# Reshaping a nanobody against a SpoVG family protein

The target was a SpoVG family protein from Clostridia.

Target sequence: MNVGVKNLNLTNDPSNFTKAIGTICIEDVFHIEGVTVKRSKDDNIYVQLPQRAYIDKETQEKKYKDVCYPTNKELREQITKVVLESYYEKVKDREDLQEEAQKKTSKSVKSKSKKEEIIEEQEDEEVL

Starting nanobody, numbered sequentially: EVQLVESGGGLVQAGGSLRLSCVASGITLRRAVMAWYRQPPGNERDWVATILRRYTSYADSVKGRFTVSRDNAKNTLYLQMNSLEPEDTATYYCWDRDNKIWGQGTLVTVSS

In silico complex, binder last:
Amino acid sequence: MNVGVKNLNLTNDPSNFTKAIGTICIEDVFHIEGVTVKRSKDDNIYVQLPQRAYIDKETQEKKYKDVCYPTNKELREQITKVVLESYYEKVKDREDLQEEAQKKTSKSVKSKSKKEEIIEEQEDEEVL
Amino acid sequence: EVQLVESGGGLVQAGGSLRLSCVASGITLRRAVMAWYRQPPGNERDWVATILRRYTSYADSVKGRFTVSRDNAKNTLYLQMNSLEPEDTATYYCWDRDNKIWGQGTLVTVSS
């Protein structure tokens, strides 16, 4: 069964346990919106399918139930794999852009002080 | 040239533990998206775990038993495997997502 990511949008708030929200497609023709990427307290990153709220008749507390879910292990793991691949790619791209921006700022400062000297090894440096 | 070399595989009894290593050269692991995959005999490669910085993700079949980590000073990726089961028998590969490079693999055999 073919599973793709239609879109995945990263959240910006580090305190938010929801790290991304997006839409997957099944067989290129069926969309599932509200798929989320979440972080556990132990910094494990996992995928959650869309849920609906309901009231538990016994406790009268608000609870959640999956709207849809895979019925076999292979599809469940494929959905998880595909969504997490997209998530990690987007996180890496955001970090690379931030690193490049930080490096350009540092390189500009160094260039002003070293404008008359050319250093051949102009590799990307990691800026903390 | 990017190169990944796995080690630490072997024969272990069910319930046992192993730690796999993947030594990287030609890249710095600190910001890399690294993963472990495994290929059971006669099957396709299955995703096991992914790590980026402090964040980790696991396939459901290994969650709670396996831990991926890395040592940036040694440029080495690890997979700690606990409570091993015969179904964990496979060749284990490390994977560098950015460069799309596989290691050669290390065989893990779990006997019942």

Every structure and binding outcome here was computed, and none was measured in an experiment.

## CDR2 and its neighbor CDR1

The first variant combined three CDR2 changes, L52Q/T56E/Y58M. The nanobody's Leu52 lay against Tyr88 and Val91 on a target helix. Thr56 made backbone hydrogen bonds with the target's Asp43 and Ile45 and also bonded to Asn44, which Tyr58 only grazed. The combination was predicted to be damaging, and no reliable binding pose emerged. Making position 52 polar or placing an acid near Asp43 could have been responsible, but the effects could not be separated.

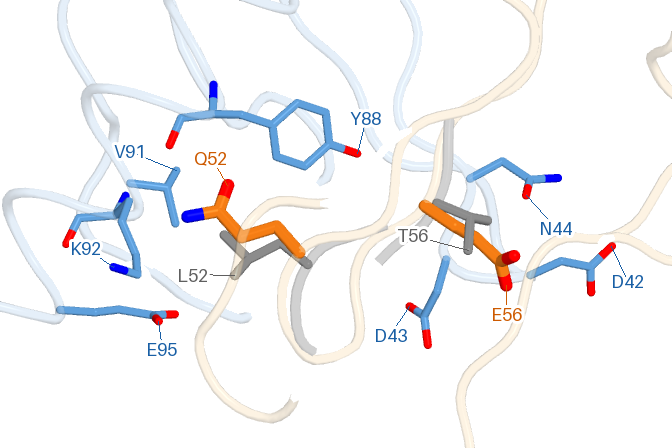
L52Q and T56E overlaid on the earlier pose near Asp43, Asn44, Tyr88 and Val91, with old side chains gray, new ones orange and target residues blue. Throughout, dashed lines are the polar contacts of just the one model drawn; the text follows the consensus of the predictions, so the two can differ.

T28F changed a CDR1 threonine that had no consistent contact with the target. It was predicted to be tolerated, with no real gain, so the starting design remained the baseline. Phe28 found no lasting partner either, although the nanobody's Asp98 settled against the target's Lys92. The position probably lay too far out to matter.

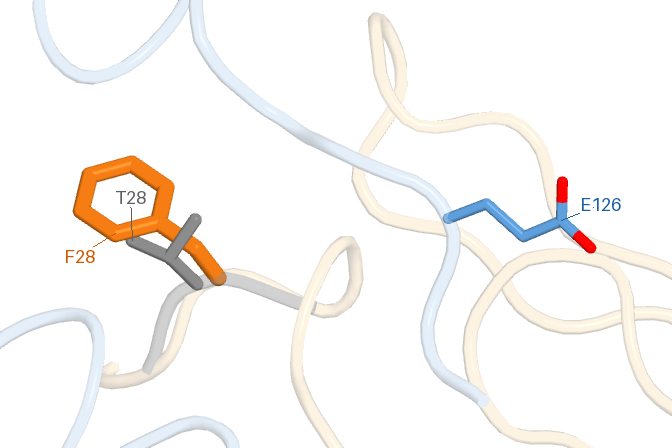
T28F, shown with the target's Glu126.

L52V shortened the leucine resting on the target's Tyr88 and Val91. The prediction was that this would be damaging, and the variant could not be placed with confidence. Valine is hydrophobic too, but it branches close to the backbone and may have lacked the reach to cover this patch.

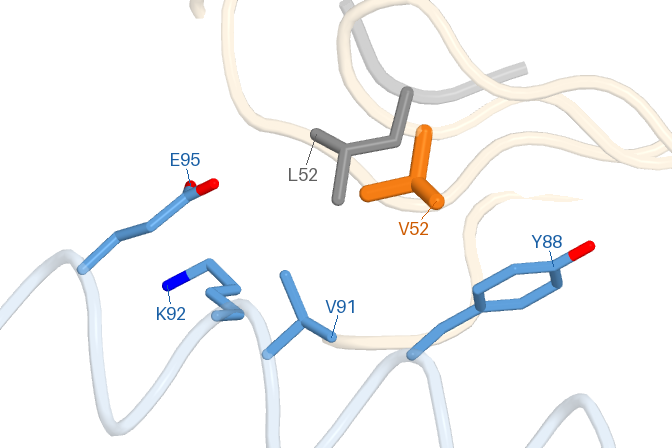
L52V beside the target's Tyr88, Val91, Lys92 and Glu95.

## Position 55 and the target's strands

Y55W enlarged a CDR2 aromatic that touched Arg39, Asp43 and Ile45 in the target's strand region. This change was predicted to be advantageous and became part of the baseline. Trp55 kept Asp43 and Ile45, gave up Arg39, and reached Val127 and Leu128 at the target's C-terminus. The broader ring likely buried more nonpolar surface, though contacts with a chain end deserve caution.

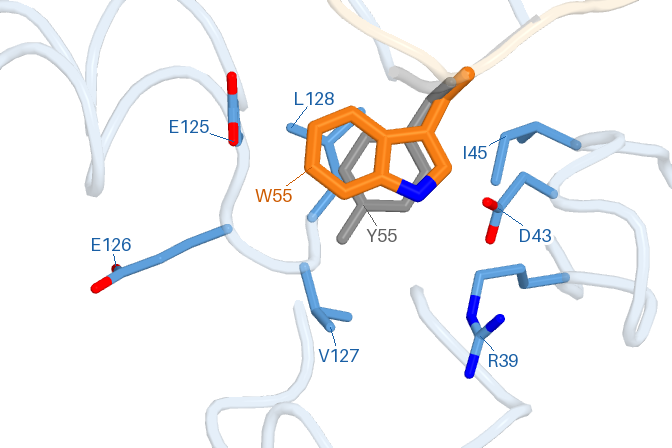
Y55W among the target's Arg39, Asp43, Ile45, Val127 and Leu128.

W55N then put a small amide in place of that ring and its contacts with Asp43, Ile45, Val127 and Leu128. It came out as damaging in the prediction, so tryptophan stayed. Asn55 held only Ile45. The nanobody's Arg53 and Arg54 also stopped packing against the target's Asp124 and Asp43, respectively, while the backbone of its Arg31 gained a hydrogen bond to Lys92. Together with the previous variant, this suggested that position 55 rewarded a broad aromatic surface.

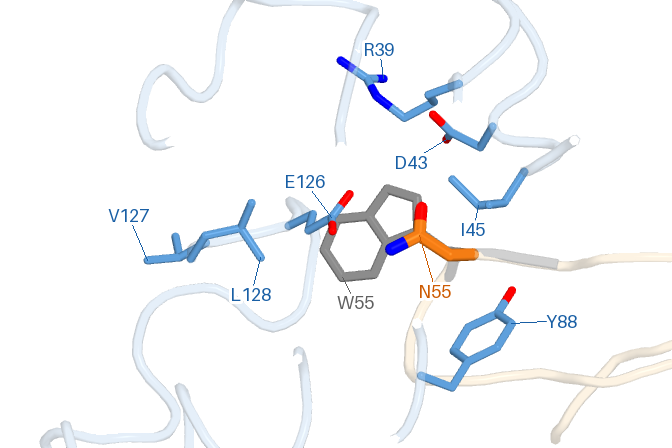
W55N with the target's Asp43, Ile45, Val127 and Leu128.

## CDR3 at the acidic side of the helix

R97L changed a CDR3 arginine that lay against the target's Glu89 and formed a salt bridge with it. Leucine was predicted to be advantageous and was carried forward. Leu97 still touched Glu89, but the salt bridge was gone, as were contacts from the nanobody's Asp60 to Arg76 and from its Ser61 to Glu77. These losses did not explain the gain. One possibility is that an exposed ion pair had been worth little, and leucine sat comfortably against the glutamate's carbon chain.

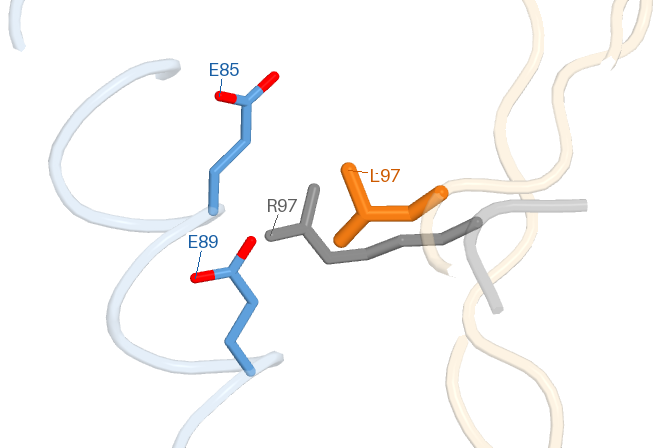
R97L next to the target's Glu85 and Glu89.

## Around the target's Tyr88

S57R introduced a long, positive side chain into CDR2. Ser57 had linked two parts of the target, hydrogen bonding to the Ile45 backbone and both bonding to and touching Tyr88. The change was predicted to be severely damaging and left no credible pose. Arginine was probably too large for the space between strand and helix.

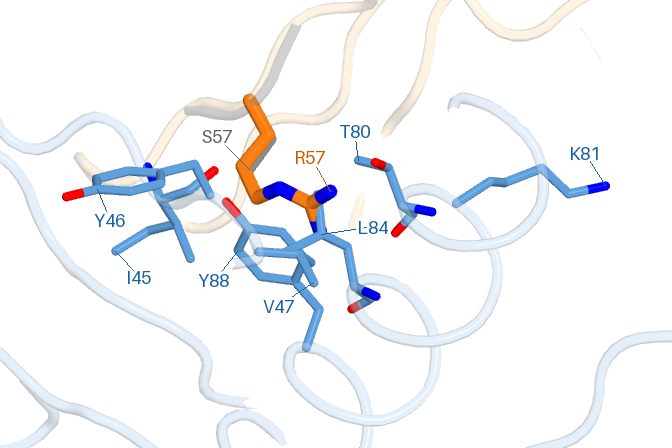
S57R overlaid on the earlier pose, near the target's Ile45, Leu84 and Tyr88.

In CDR1, V33E swapped a valine that leaned on the target's Tyr88 for an acid. Here the predicted damage was large, with no dependable complex. A carboxylate is costly to bury against an aromatic ring, and the target's nearby Glu89 may have repelled it as well.

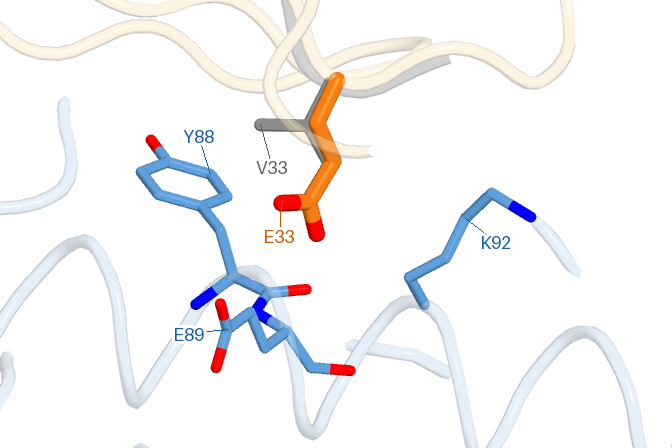
V33E overlaid on the earlier pose, beside the target's Tyr88, Glu89 and Lys92.

The next variant was L52M/R53Y/L97P. Leu52 covered the target's Tyr88 and Val91, Arg53 packed and paired with Glu95, and Leu97 touched Glu89. Taken together, the changes were predicted to be highly damaging, and no trustworthy pose was found. Tyrosine could not supply the salt bridge and proline may have distorted CDR3, but no single change could be blamed.

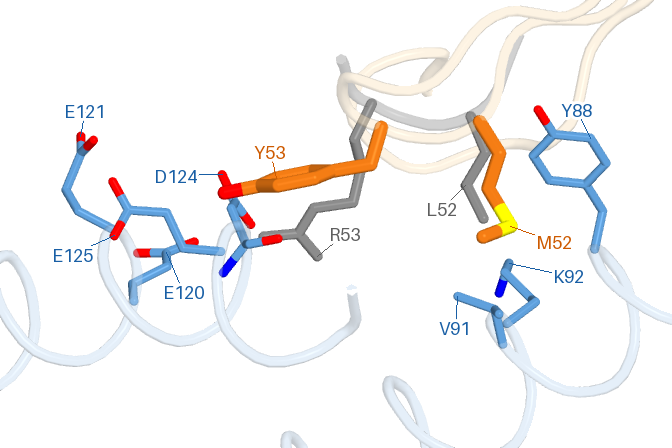
R53Y and L52M overlaid on the earlier pose, with target residues including Tyr88, Val91, Lys92 and Asp124.

## The charged and polar contacts of CDR2

R54Y replaced the arginine that rested on the target's Asp43 and made a salt bridge to it. The outcome was predicted to be strongly damaging, with the nanobody's placement left uncertain. Tyrosine offered no charge to the aspartate, and its rigid ring may have fitted poorly where a flexible chain had been.

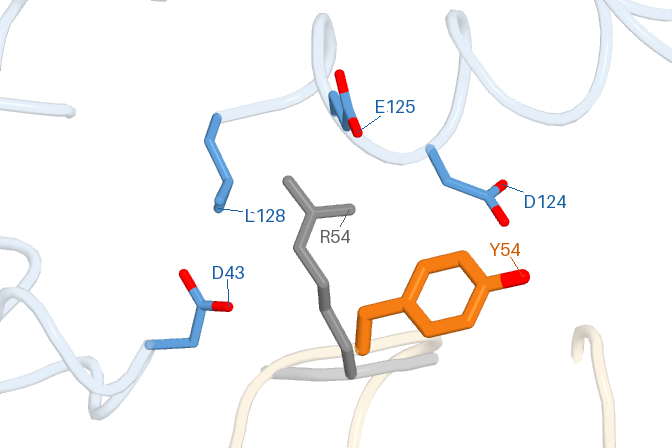
R54Y overlaid on the earlier pose, with the target's Asp43, Asp124, Glu125 and Leu128.

S57H returned to the serine that bonded to the target's Ile45 backbone and Tyr88. Histidine was predicted to be very damaging and gave no convincing pose. It can form hydrogen bonds, so the likelier problem was fitting a ring into a space suited to a hydroxyl.

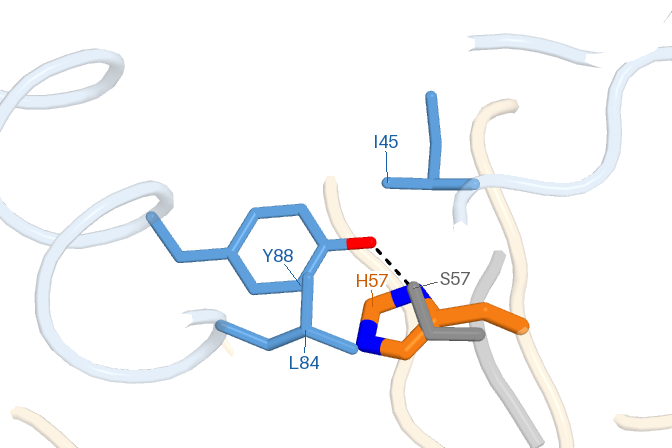
S57H among the target's Ile45, Leu84 and Tyr88.

R54S tried a small polar residue in place of the arginine paired with the target's Asp43. This was predicted to be damaging, though less so than tyrosine, and Arg54 stayed. Ser54 scarcely reached Asp43. In CDR3, Leu97 picked up the target's Glu85, while Asp98 came close to the similarly charged Glu89. Both replacements at position 54 removed the positive charge, which suggested that this salt bridge mattered.

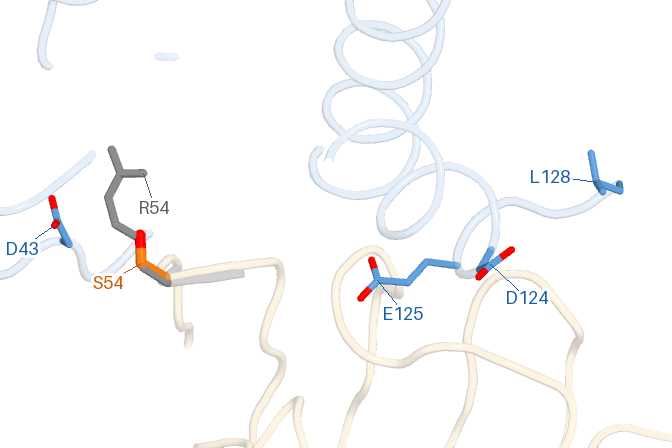
R54S with the target's Asp43, Asp124, Glu125 and Leu128.

R53K exchanged one basic residue for another where Arg53 packed against the target's Glu95 and formed a salt bridge. Lysine was predicted to be advantageous and joined the baseline. Lys53 preserved both interactions. Elsewhere, the nanobody's Leu52 and Asp98 gained packing on Lys92 and Leu97 on Glu85, while Arg31 lost its salt bridge to Glu95. The slimmer side chain may have let the loops settle more closely onto the helix.

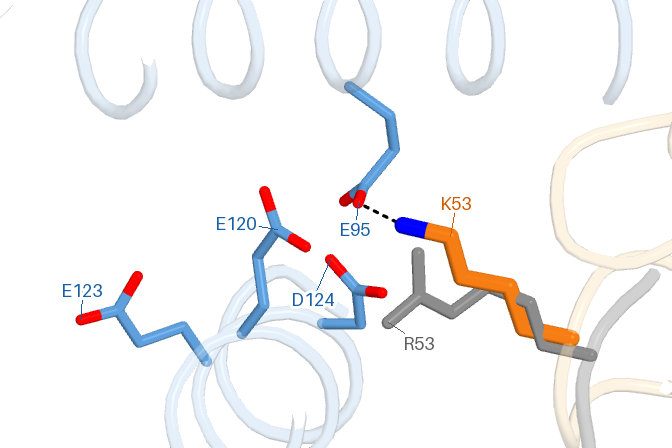
R53K with the target's Glu95, Glu120, Glu123 and Asp124.

## The helix face from Tyr88 to Glu95

L52Y placed an aromatic where leucine now touched the target's Tyr88, Val91 and Lys92. It was predicted to be tolerated, about level with the baseline, and was not kept. Tyr52 retained Tyr88 and Lys92, lost Val91, and touched and hydrogen bonded to Glu95. Among other shifts, the nanobody's Ser57 lost its hold on Tyr88, so gains and losses may have cancelled. Unlike valine, tyrosine apparently had enough reach for this site.

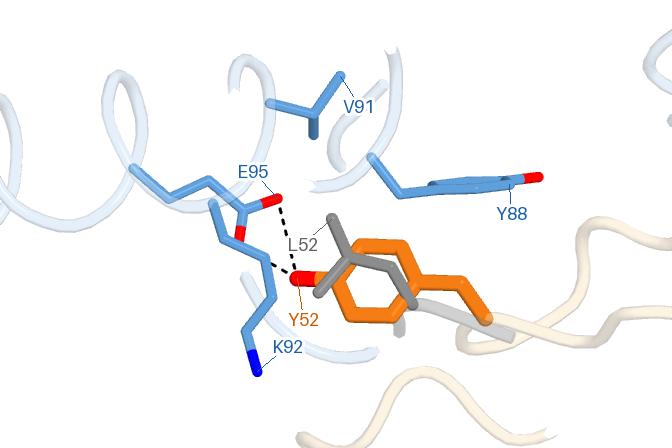
L52Y against the target's Tyr88, Val91, Lys92 and Glu95.

V33I added a carbon to the valine lying on the target's Tyr88 and Lys92. The predicted effect was neutral, and the baseline was unchanged. Ile33 kept both partners and reached Glu89. The nanobody's Arg31 traded packing on Glu99 for a backbone hydrogen bond to Lys92, and Ser57 no longer packed on Tyr88. The site seemed to accept extra hydrophobic bulk much more readily than a negative charge.

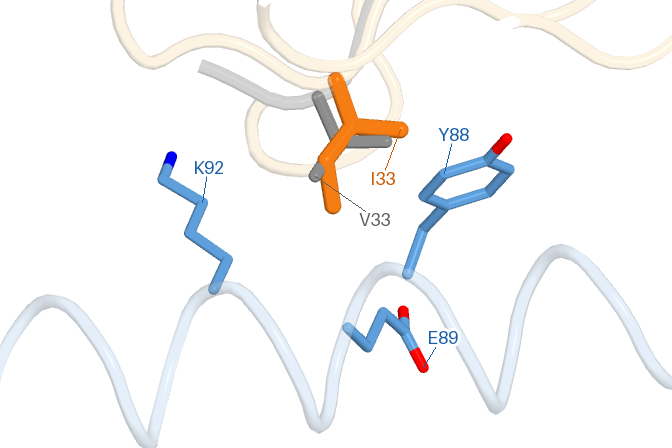
V33I beside the target's Tyr88, Glu89 and Lys92.

R30S/V33I/L52Y combined those two changes with another in CDR1. Arg30 only brushed the target's Glu99, Val33 touched Tyr88 and Lys92, and Leu52 touched Tyr88, Val91 and Lys92. This variant was predicted to be advantageous, and all three changes entered the baseline.

Ser30 made no persistent contact, Ile33 kept valine's partners, and Tyr52 kept leucine's while adding a hydrogen bond to Glu95. Trp55 also reached Tyr88, and the nanobody's Ala59 and Ser61 engaged Glu77, although Arg31 left Glu99. Because V33I and L52Y had each been neutral alone, the gain could have come from R30S or from the changes working together. R30S was never tested by itself.

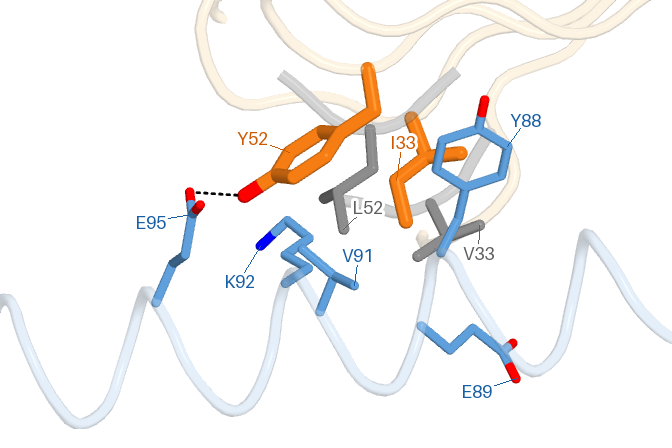
L52Y and V33I with the target's Tyr88, Glu89, Val91, Lys92 and Glu95.

## The strand–helix junction and CDR3

S57D put a short acid in place of the serine bridging the target's Ile45 backbone and Tyr88. It was predicted to be deeply damaging, with no well-defined pose. Aspartate would have brought a charge into a tight space and could not donate a hydrogen bond as serine did. With positive, aromatic and negative replacements all faring badly, the site appeared to need something small and neutral.

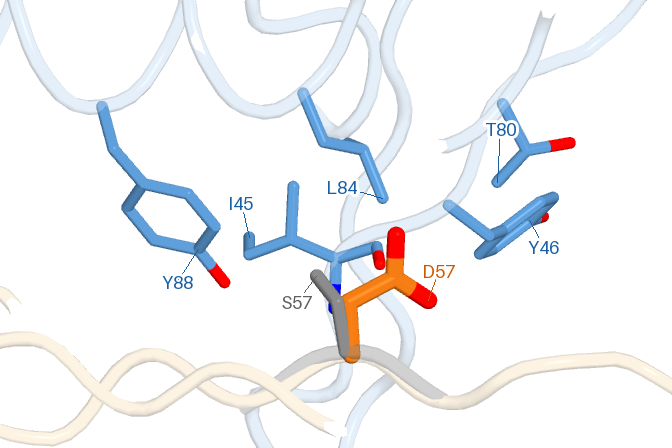
S57D overlaid on the earlier pose, near the target's Ile45, Leu84 and Tyr88.

L97F enlarged the CDR3 leucine that lay across the target's Glu85 and Glu89. The prediction had it tolerated without benefit, so leucine remained. Phe97 touched the same glutamates, while the nanobody's Tyr37 lost packing on Lys81 and Ala59 on Glu77. The ring seemed to offer nothing beyond what leucine provided.

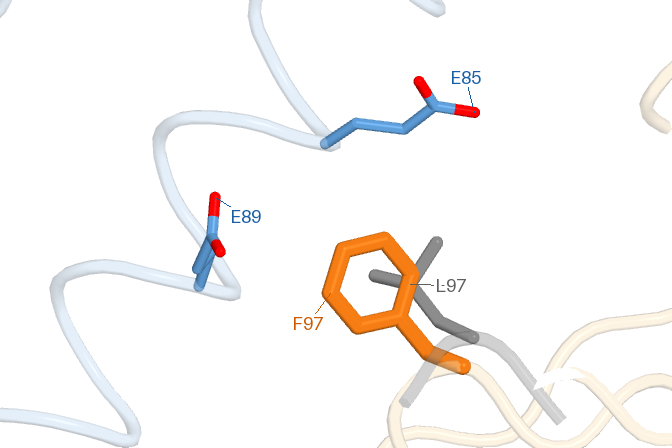
L97F next to the target's Glu85 and Glu89.

## The assembled interface

The best design overall carried R30S/V33I/L52Y/R53K/Y55W/R97L. It was predicted to be a large improvement on the starting nanobody, and its interface was modelled with confidence.

Final sequence: EVQLVESGGGLVQAGGSLRLSCVASGITLSRAIMAWYRQPPGNERDWVATIYKRWTSYADSVKGRFTVSRDNAKNTLYLQMNSLEPEDTATYYCWDLDNKIWGQGTLVTVSS

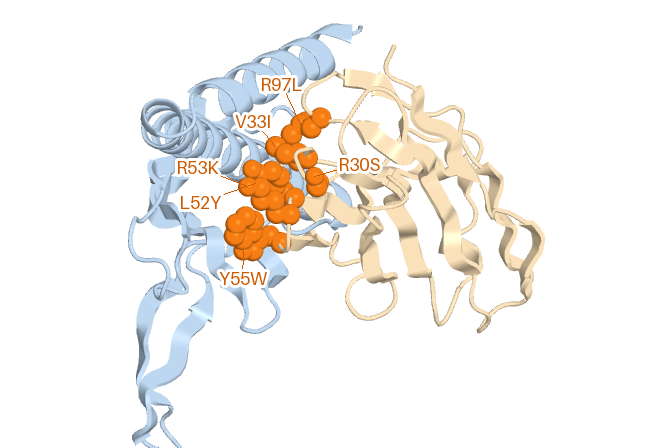
The final complex, with the target pale blue, the nanobody pale orange and side chains that differ from the start shown as orange spheres.

## What this target wants from a binder

The predictions favored a binder that gripped the target's helix and neighboring strand together. Tyr88 was the hub, surrounded by the nanobody's Ile33, Thr50, Tyr52, Trp55 and Ser57. Position 33 suited valine or isoleucine, position 52 leucine or tyrosine, and position 55 a large aromatic, preferably tryptophan. At the strand, Thr56 supplied backbone hydrogen bonds to the target's Asp43 and Ile45, while Ser57 tied strand to helix with its small hydroxyl.

Positive charge was favored at two places, with lysine at 53 facing the target's Glu95 and arginine at 54 facing Asp43. At 97, leucine or phenylalanine was preferred despite the neighboring glutamates. Framework residues Tyr37 and Trp47 covered the helix between Thr80 and Glu85, and Asp98 paired with the target's Lys92, though these positions were never varied.

The predictions argued against an acid at 33, a short side chain at 52 or 55, and removal of the charge at 54. Most consistently, they disfavored added bulk or charge at 57.